Designing a minibinder against a bacterial calpastatin

A phenylalanine on one of the target's helices marks this binding site, with a loop tyrosine at another part of the surface. The target is a bacterial protein annotated as calpastatin, and the binder is a helical miniprotein of 68 residues. All structures here are modelled, so every effect on binding is a prediction rather than a measurement.

Target sequence: MNDPYHLQRFVDAQQPIFRKVCRELKDGRKQSHWMWFIFPQISGLGQSEMAHKFAISSREEAEAYLKHPILGSRLLECSRIVAALGGRSIEDIFEYPDTMKFRSSMTLFAHVTAGNKVFNDCLRKYFKGEPDPFTLARISHRIEE

Starting binder: MVSLKEVEERVEKIKSRGYPFKLDEKQDAVWFLTSNGVKLSLKDLEEVEKAKSFDELAEWGKEVVKKN

Here is the predicted structure of the unmutated complex.
Amino acid sequence: MNDPYHLQRFVDAQQPIFRKVCRELKDGRKQSHWMWFIFPQISGLGQSEMAHKFAISSREEAEAYLKHPILGSRLLECSRIVAALGGRSIEDIFEYPDTMKFRSSMTLFAHVTAGNKVFNDCLRKYFKGEPDPFTLARISHRIEE
Amino acid sequence: MVSLKEVEERVEKIKSRGYPFKLDEKQDAVWFLTSNGVKLSLKDLEEVEKAKSFDELAEWGKEVVKKN
């Protein structure tokens, strides 16, 4: 009844393939097409129909996503698998441009979570601790030097 | 740290992947600069979003490097 952000679209997309997603991530290499709805980004970054469908519209939608009993736990699980991989660069795990999408997703959820370390752990491990400034600019609406 | 030649080489690498010029390509260039210690202002980010081609991306990156 009350799904004001229509998060069901993520549940529906993930349901048939989530086990395959986890297997690919544990093997250390994404091989099928699921980036948009497993590691979502803030709106305005992607141009495709899939990017628009699975864009996170706001900070509030990202918070709702993390609090969602299915989606939040799945995002944490997938992110923890990626954080735990050894001996791989991010380019080994995600082919371009998905490397940039993963960085953007980790930046978004690191910014809106109070307690989950894994998103910043991925940024530290794979991106020298550097968040995606395009994502931060879209979340914050502030102009700062 | 980052030379003007290295900016040109990175943009040529991005271009050589064969994707259309979109935000992902700008994100790669930004990542290259920041991961190598170049500081970007909000104005720099606004300017790169306005770039319309790989040539403009390269010119933007070189201007940013000159300022650092």

The binder's second and third helices surround that phenylalanine, target Phe134, while binder Arg17, Tyr19, Glu25 and Asp28 gather around target Tyr96. Each trial mutates the template, meaning the best design so far, and is compared with it.

Trial 1. After L23F and E46Q, does the binder hold the target more or less avidly? Result: More avidly, the prediction suggests. In helix 2, Phe23 meets target Leu45 and Phe134 as leucine does, and its ring may fill the space better. In helix 3, position 46 only grazes the target before and after. Both mutations enter the template.

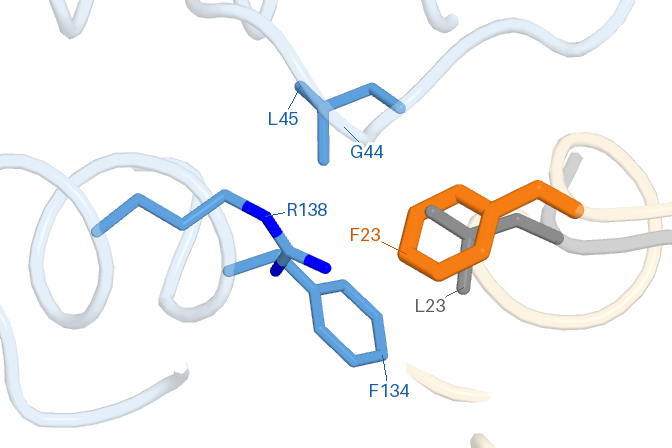
L23F near target Leu45 and Phe134, with the old side chain gray, the new one orange and target residues blue. The close-ups each come from a single predicted structure, whose polar contacts are dashed; the text goes by what most predictions agree on, which may be fewer bonds.

Trial 2. Are R17E and F23L bad news for binding? Result: Yes, predicted binding suffers badly. Arg17 in helix 1 lies against target Tyr96, and glutamate reverses its charge, while position 23 gives up its ring. The variant has no reliable modelled placement, so its contacts are unknown.

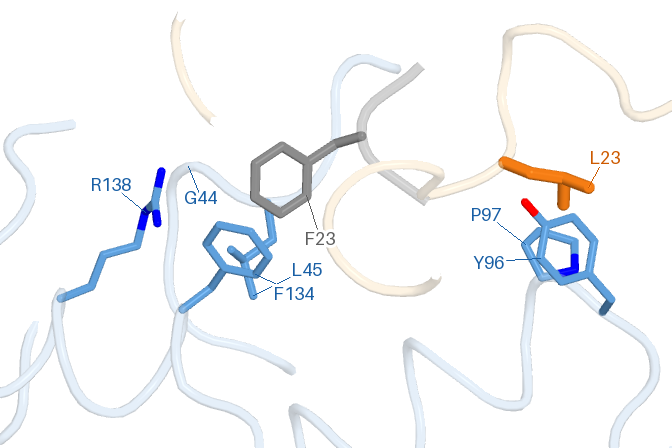
F23L laid onto the template's pose, near target Leu45 and Phe134.

Trial 3. Do F23L and E49D give the target a stronger partner? Result: No, a far weaker one is predicted. Glu49 in helix 3 touches target Phe134 and Ile143 and forms a salt bridge with Arg138. The shorter aspartate may not reach, but no dependable complex emerges, and F23L may share the blame.

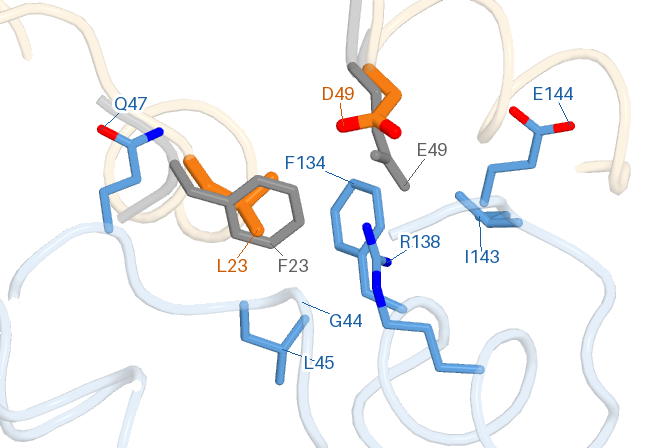
F23L and E49D with target Leu45, Phe134, Arg138 and Ile143.

Trial 4. How do L45E and Q46M change affinity? Result: They lower predicted affinity sharply. Binder Leu45 in helix 3 rests on target Pro133 and Phe134, whereas Gln46 is peripheral. Putting a charge on that nonpolar patch is plausibly costly, though the mutations come together and the variant's placement is uncertain.

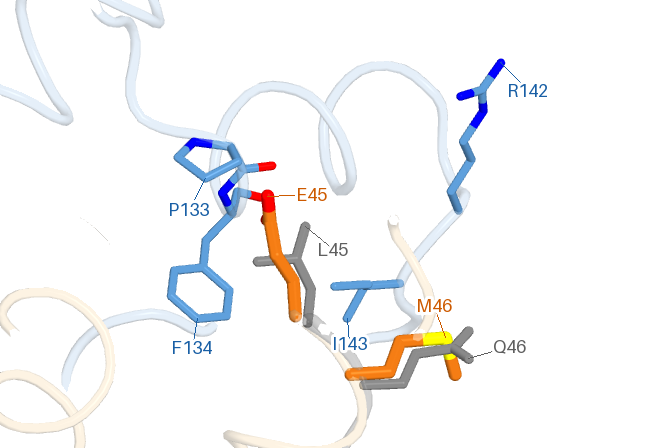
L45E and Q46M laid onto the template's pose, near target Pro133, Phe134, Arg142 and Ile143.

Trial 5. Should D28G be considered a downgrade? Result: Yes, a large computed downgrade. Asp28 in helix 2 lies against target Tyr96. Glycine removes the side chain and tends to loosen helices, and either effect could explain why the variant finds no convincing fit.

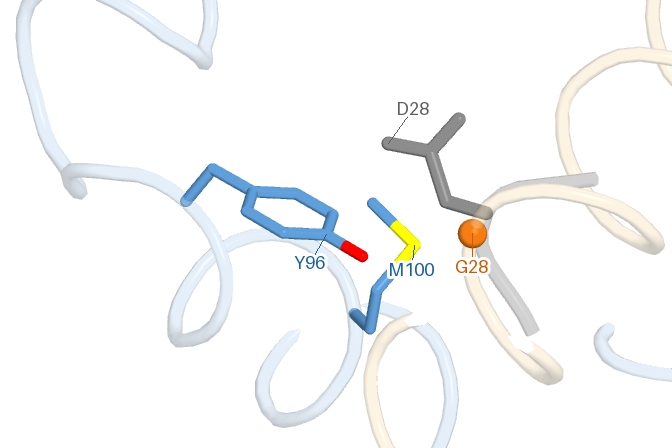
D28G beside target Tyr96 and Met100.

Trial 6. Does F23L alone tend to improve or spoil binding? Result: It tends to spoil predicted binding. Leucine still touches target Leu45 and Phe134, so the ring's advantage is presumably a fuller fit. This supports a role for Phe23 in trial 1, and suggests that R17E and E49D add their own damage in trials 2 and 3.

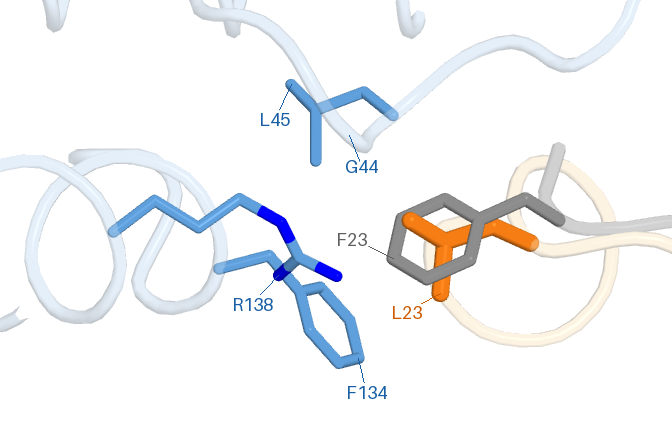
F23L beside target Gly44, Leu45, Phe134 and Arg138.

Trial 7. After Y19W and D28R, is binding more or less avid? Result: Far less avid, by prediction. The binder's loop residue Tyr19 touches target Tyr96 and Pro97 and hydrogen-bonds to the Tyr96 backbone, with binder Asp28 also against Tyr96. Two larger side chains may crowd this corner, although there is no trustworthy pose to confirm it.

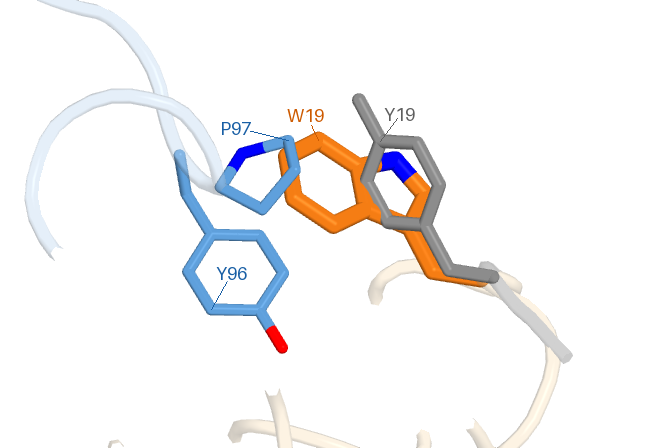
Y19W laid onto the template's pose, near target Tyr96 and Pro97.

Trial 8. Is L45Y bad news for binding? Result: Yes, modelled binding suffers greatly. The binder's leucine sits on target Pro133 and Phe134, and the tyrosine variant cannot be placed reliably. Together with trial 4, this suggests that the spot suits a moderately sized, nonpolar side chain.

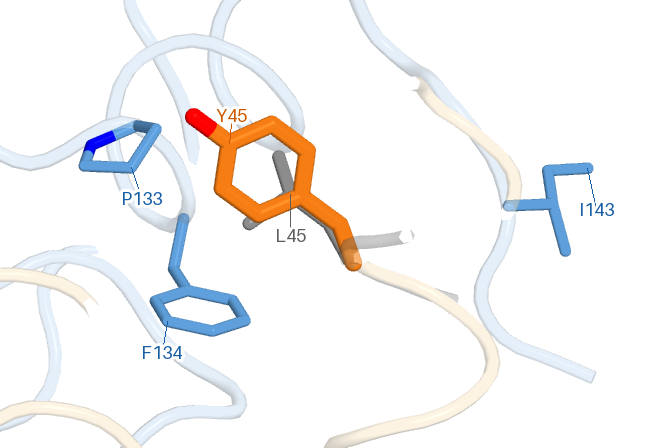
L45Y beside target Pro133, Phe134 and Ile143.

Trial 9. Does Q27R give the target a stronger partner? Result: Yes, a stronger one is predicted. Gln27 in helix 2 hydrogen-bonds to target Ser104 and Asp132. Arginine keeps the Ser104 bond and the packing against Met100 and Phe134, and trades the Asp132 bond for bonds to Gln41 and the Met100 backbone. Its longer reach apparently outweighs the loss of binder Asp24's salt bridge to target Lys101. Arg27 joins the template.

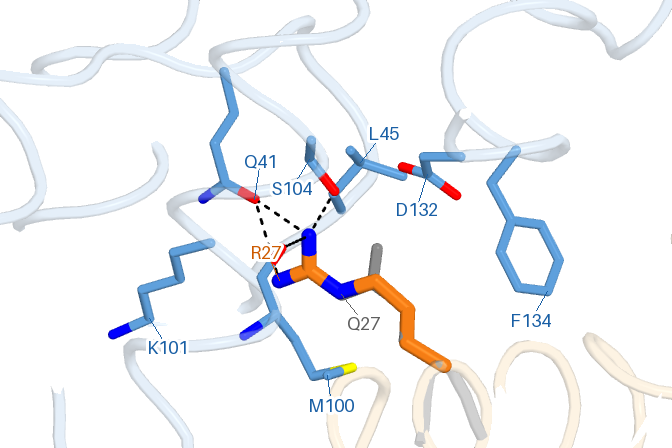
Q27R among target Gln41, Met100, Ser104, Asp132 and Phe134.

Trial 10. How do W31Y and T34M change affinity? Result: They raise predicted affinity. Both sit in helix 2. Tyr31 keeps tryptophan's contacts with target Met100 and Arg103, leaves Phe127 and Glu130, and hydrogen-bonds to Ser104 and Asp132. Where Thr34 only brushes target Glu130, Met34 rests on Pro133. Nearby contacts shift too, and binder Phe23 gains a backbone hydrogen bond to target Gln47. The new bonds, the nonpolar packing or both could be responsible, and both mutations are carried forward.

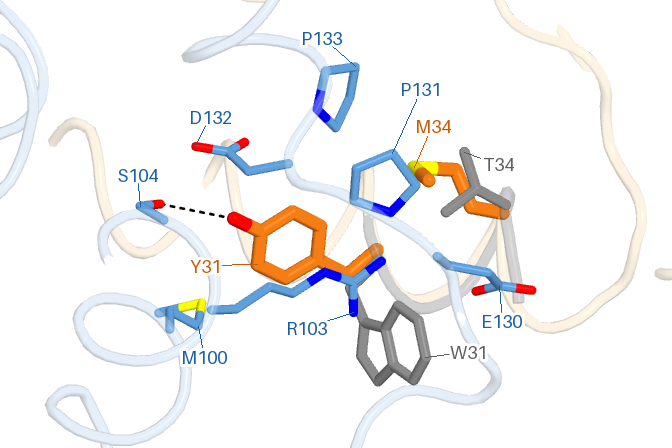
W31Y and T34M with target Met100, Arg103, Ser104, Asp132 and Pro133.

Trial 11. Is the variant with Y19F and E25K a downgrade? Result: Yes, a steep predicted downgrade. In the template, Tyr19 leans on target Tyr96, and Glu25 in helix 2 hydrogen-bonds to it. Neither replacement keeps a lasting contact with the target. The missing hydroxyl, the reversed charge or both may loosen the hold on Tyr96.

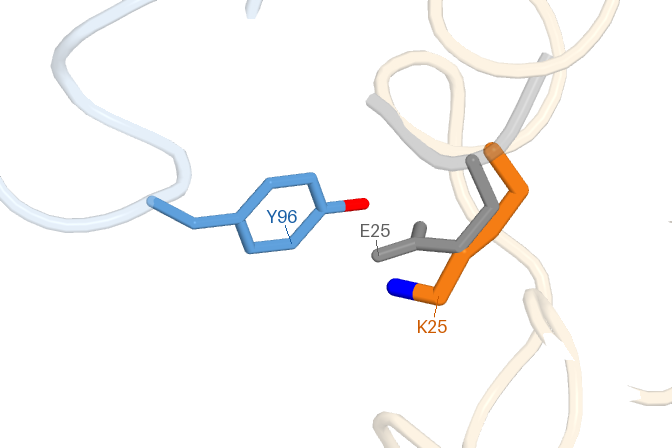
E25K beside target Tyr96.

Trial 12. Do R27Y and V30I tend to improve or spoil binding? Result: They spoil computed binding severely. A rigid tyrosine is unlikely to reproduce Arg27's bonds to target Gln41 and Ser104, and isoleucine adds bulk where Val30, also in helix 2, meets target Phe134. With no reliable pose, both explanations remain tentative.

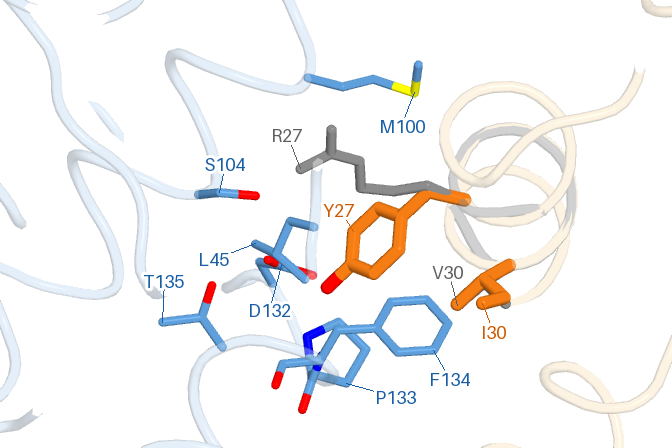
R27Y and V30I laid onto the template's pose, near target Met100, Ser104 and Phe134.

Trial 13. After R17E and K22P, does the binder bind more or less avidly? Result: Much less avidly, the prediction suggests. Arg17 lies against target Tyr96, and the binder's loop residue Lys22 against target Gln47. Glutamate may suit an aromatic neighbour poorly, consistent with trial 2, and proline may distort the loop. The variant's own contacts are unresolved.

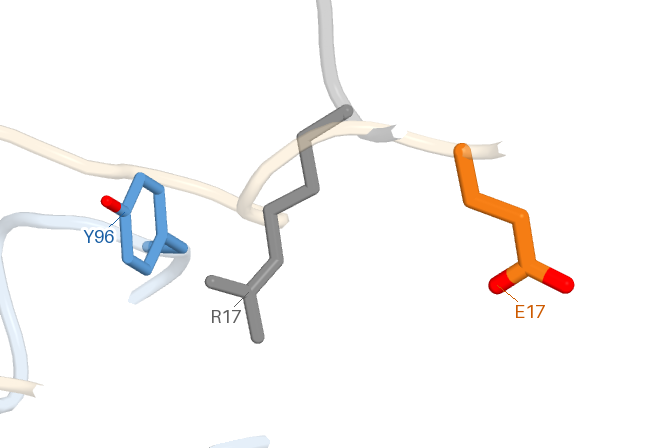
R17E laid onto the template's pose, beside target Tyr96.

Trial 14. Are R27W and S35E bad news for binding? Result: Yes, expected binding falls a long way. Tryptophan probably cannot bridge target Gln41 and Ser104 as arginine does. Ser35 in helix 2 skims target Lys128 and Glu130, and the latter could repel a glutamate. No dependable complex emerges to test either idea.

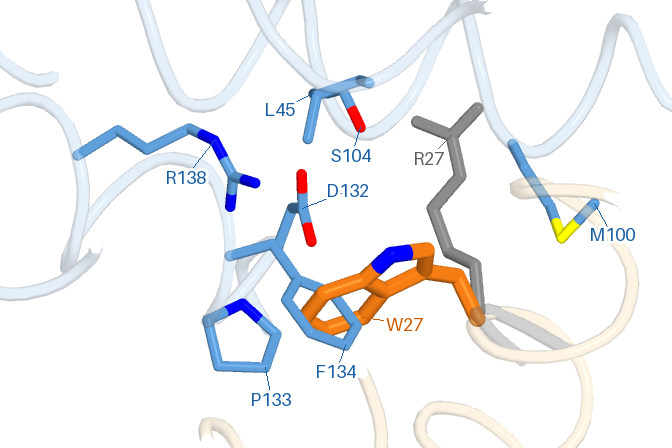
R27W laid onto the template's pose, near target Met100, Ser104, Asp132 and Phe134.

Trial 15. Does D24V give the target a stronger partner? Result: No, a weaker one is predicted. In helix 2, valine keeps aspartate's contacts with target Pro97 and Met100 and adds Tyr96. However, binder Asp28 leaves target Tyr96, and binder Arg27 and Tyr31 lose their bonds to target Gln41 and Ser104, respectively. Arg27 gains a salt bridge to target Asp132 and a bond to the Met100 backbone, apparently too little to compensate.

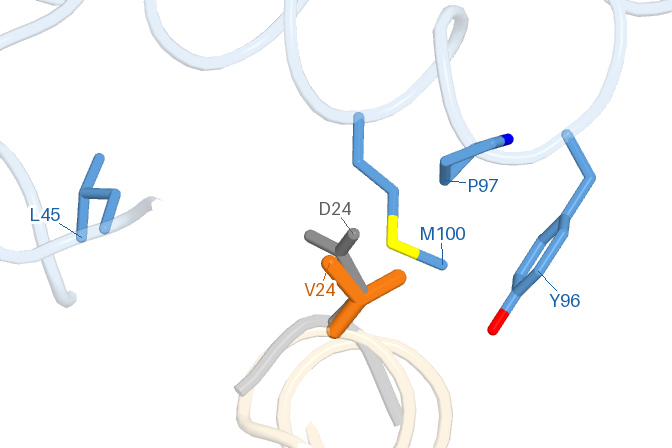
D24V beside target Tyr96, Pro97 and Met100.

Trial 16. How do Y31W and L45V change affinity? Result: They lower modelled affinity greatly. Trp31 reaches target Phe127, Lys128 and Glu130 but lacks tyrosine's hydrogen bonds to Ser104 and Asp132. Binder Val45 still touches target Pro133 and Phe134, perhaps less snugly than leucine. Either mutation could account for the loss.

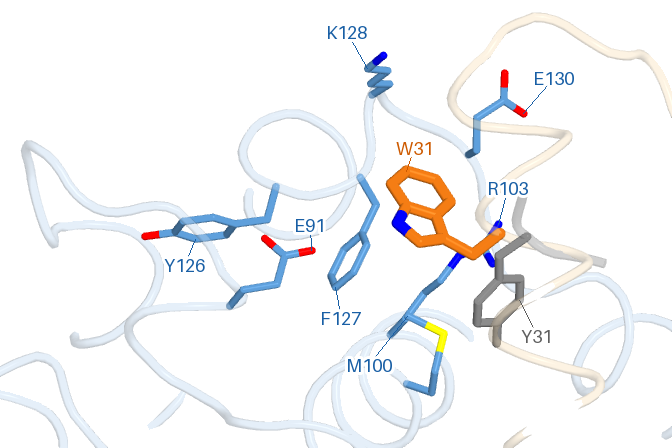
Y31W among target Met100, Arg103, Phe127, Lys128 and Glu130.

Trial 17. Should S35T be considered a downgrade? Result: Yes, a predicted downgrade. Threonine presses against target Lys128 and Glu130, which serine only skims. Some contacts return elsewhere, including binder Asp24's salt bridge to target Lys101, but binder Tyr31 loses its bonds to target Ser104 and Asp132. The added methyl group may nudge helix 2 out of position.

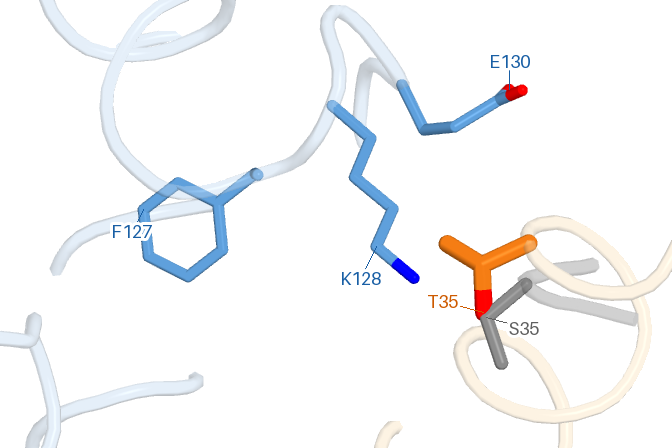
S35T beside target Phe127, Lys128 and Glu130.

The best design overall comes from trial 10 and carries L23F, Q27R, W31Y, T34M and E46Q. It is predicted to bind far better than the starting binder, and its interface is modelled with confidence.

Final binder: MVSLKEVEERVEKIKSRGYPFKFDEKRDAVYFLMSNGVKLSLKDLQEVEKAKSFDELAEWGKEVVKKN

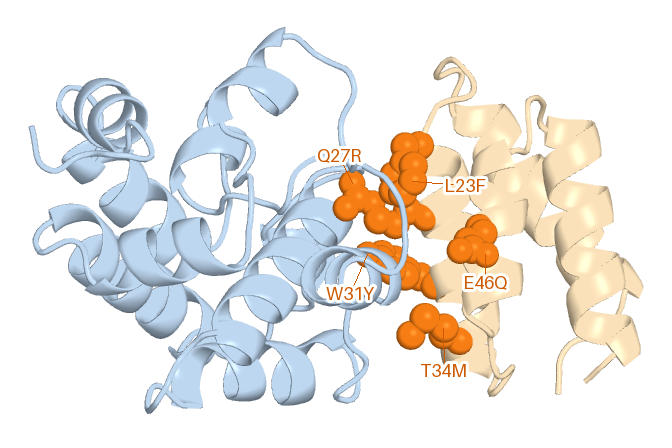
The whole final complex, with the target pale blue, the binder pale orange and the side chains that differ from the start as orange spheres.

For this target, the predictions favor nonpolar cover over Pro133 and Phe134, supplied by an aromatic ring at binder position 23 and leucine at 45, alongside Val30, Met34 and Val48. Beside that patch, they favor side chains that both pack and hydrogen-bond: Arg27 reaching target Gln41 and Ser104, and Tyr31, introduced together with Met34, reaching target Ser104 and Asp132. At the edges, they favor keeping binder Arg17, Tyr19, Glu25 and Asp28 around target Tyr96, and binder Glu49 paired with target Arg138.

Single mutations in the binder argue against leucine at 23, valine at 24, glycine at 28, threonine at 35 and tyrosine at 45. Paired mutations warn, less conclusively, against aromatic rings at 27, charge reversals around target Tyr96, a charge at binder position 45 and a shorter acid at 49. Extra packing is not favored when it comes at the cost of the hydrogen bonds made by binder Arg27 and Tyr31.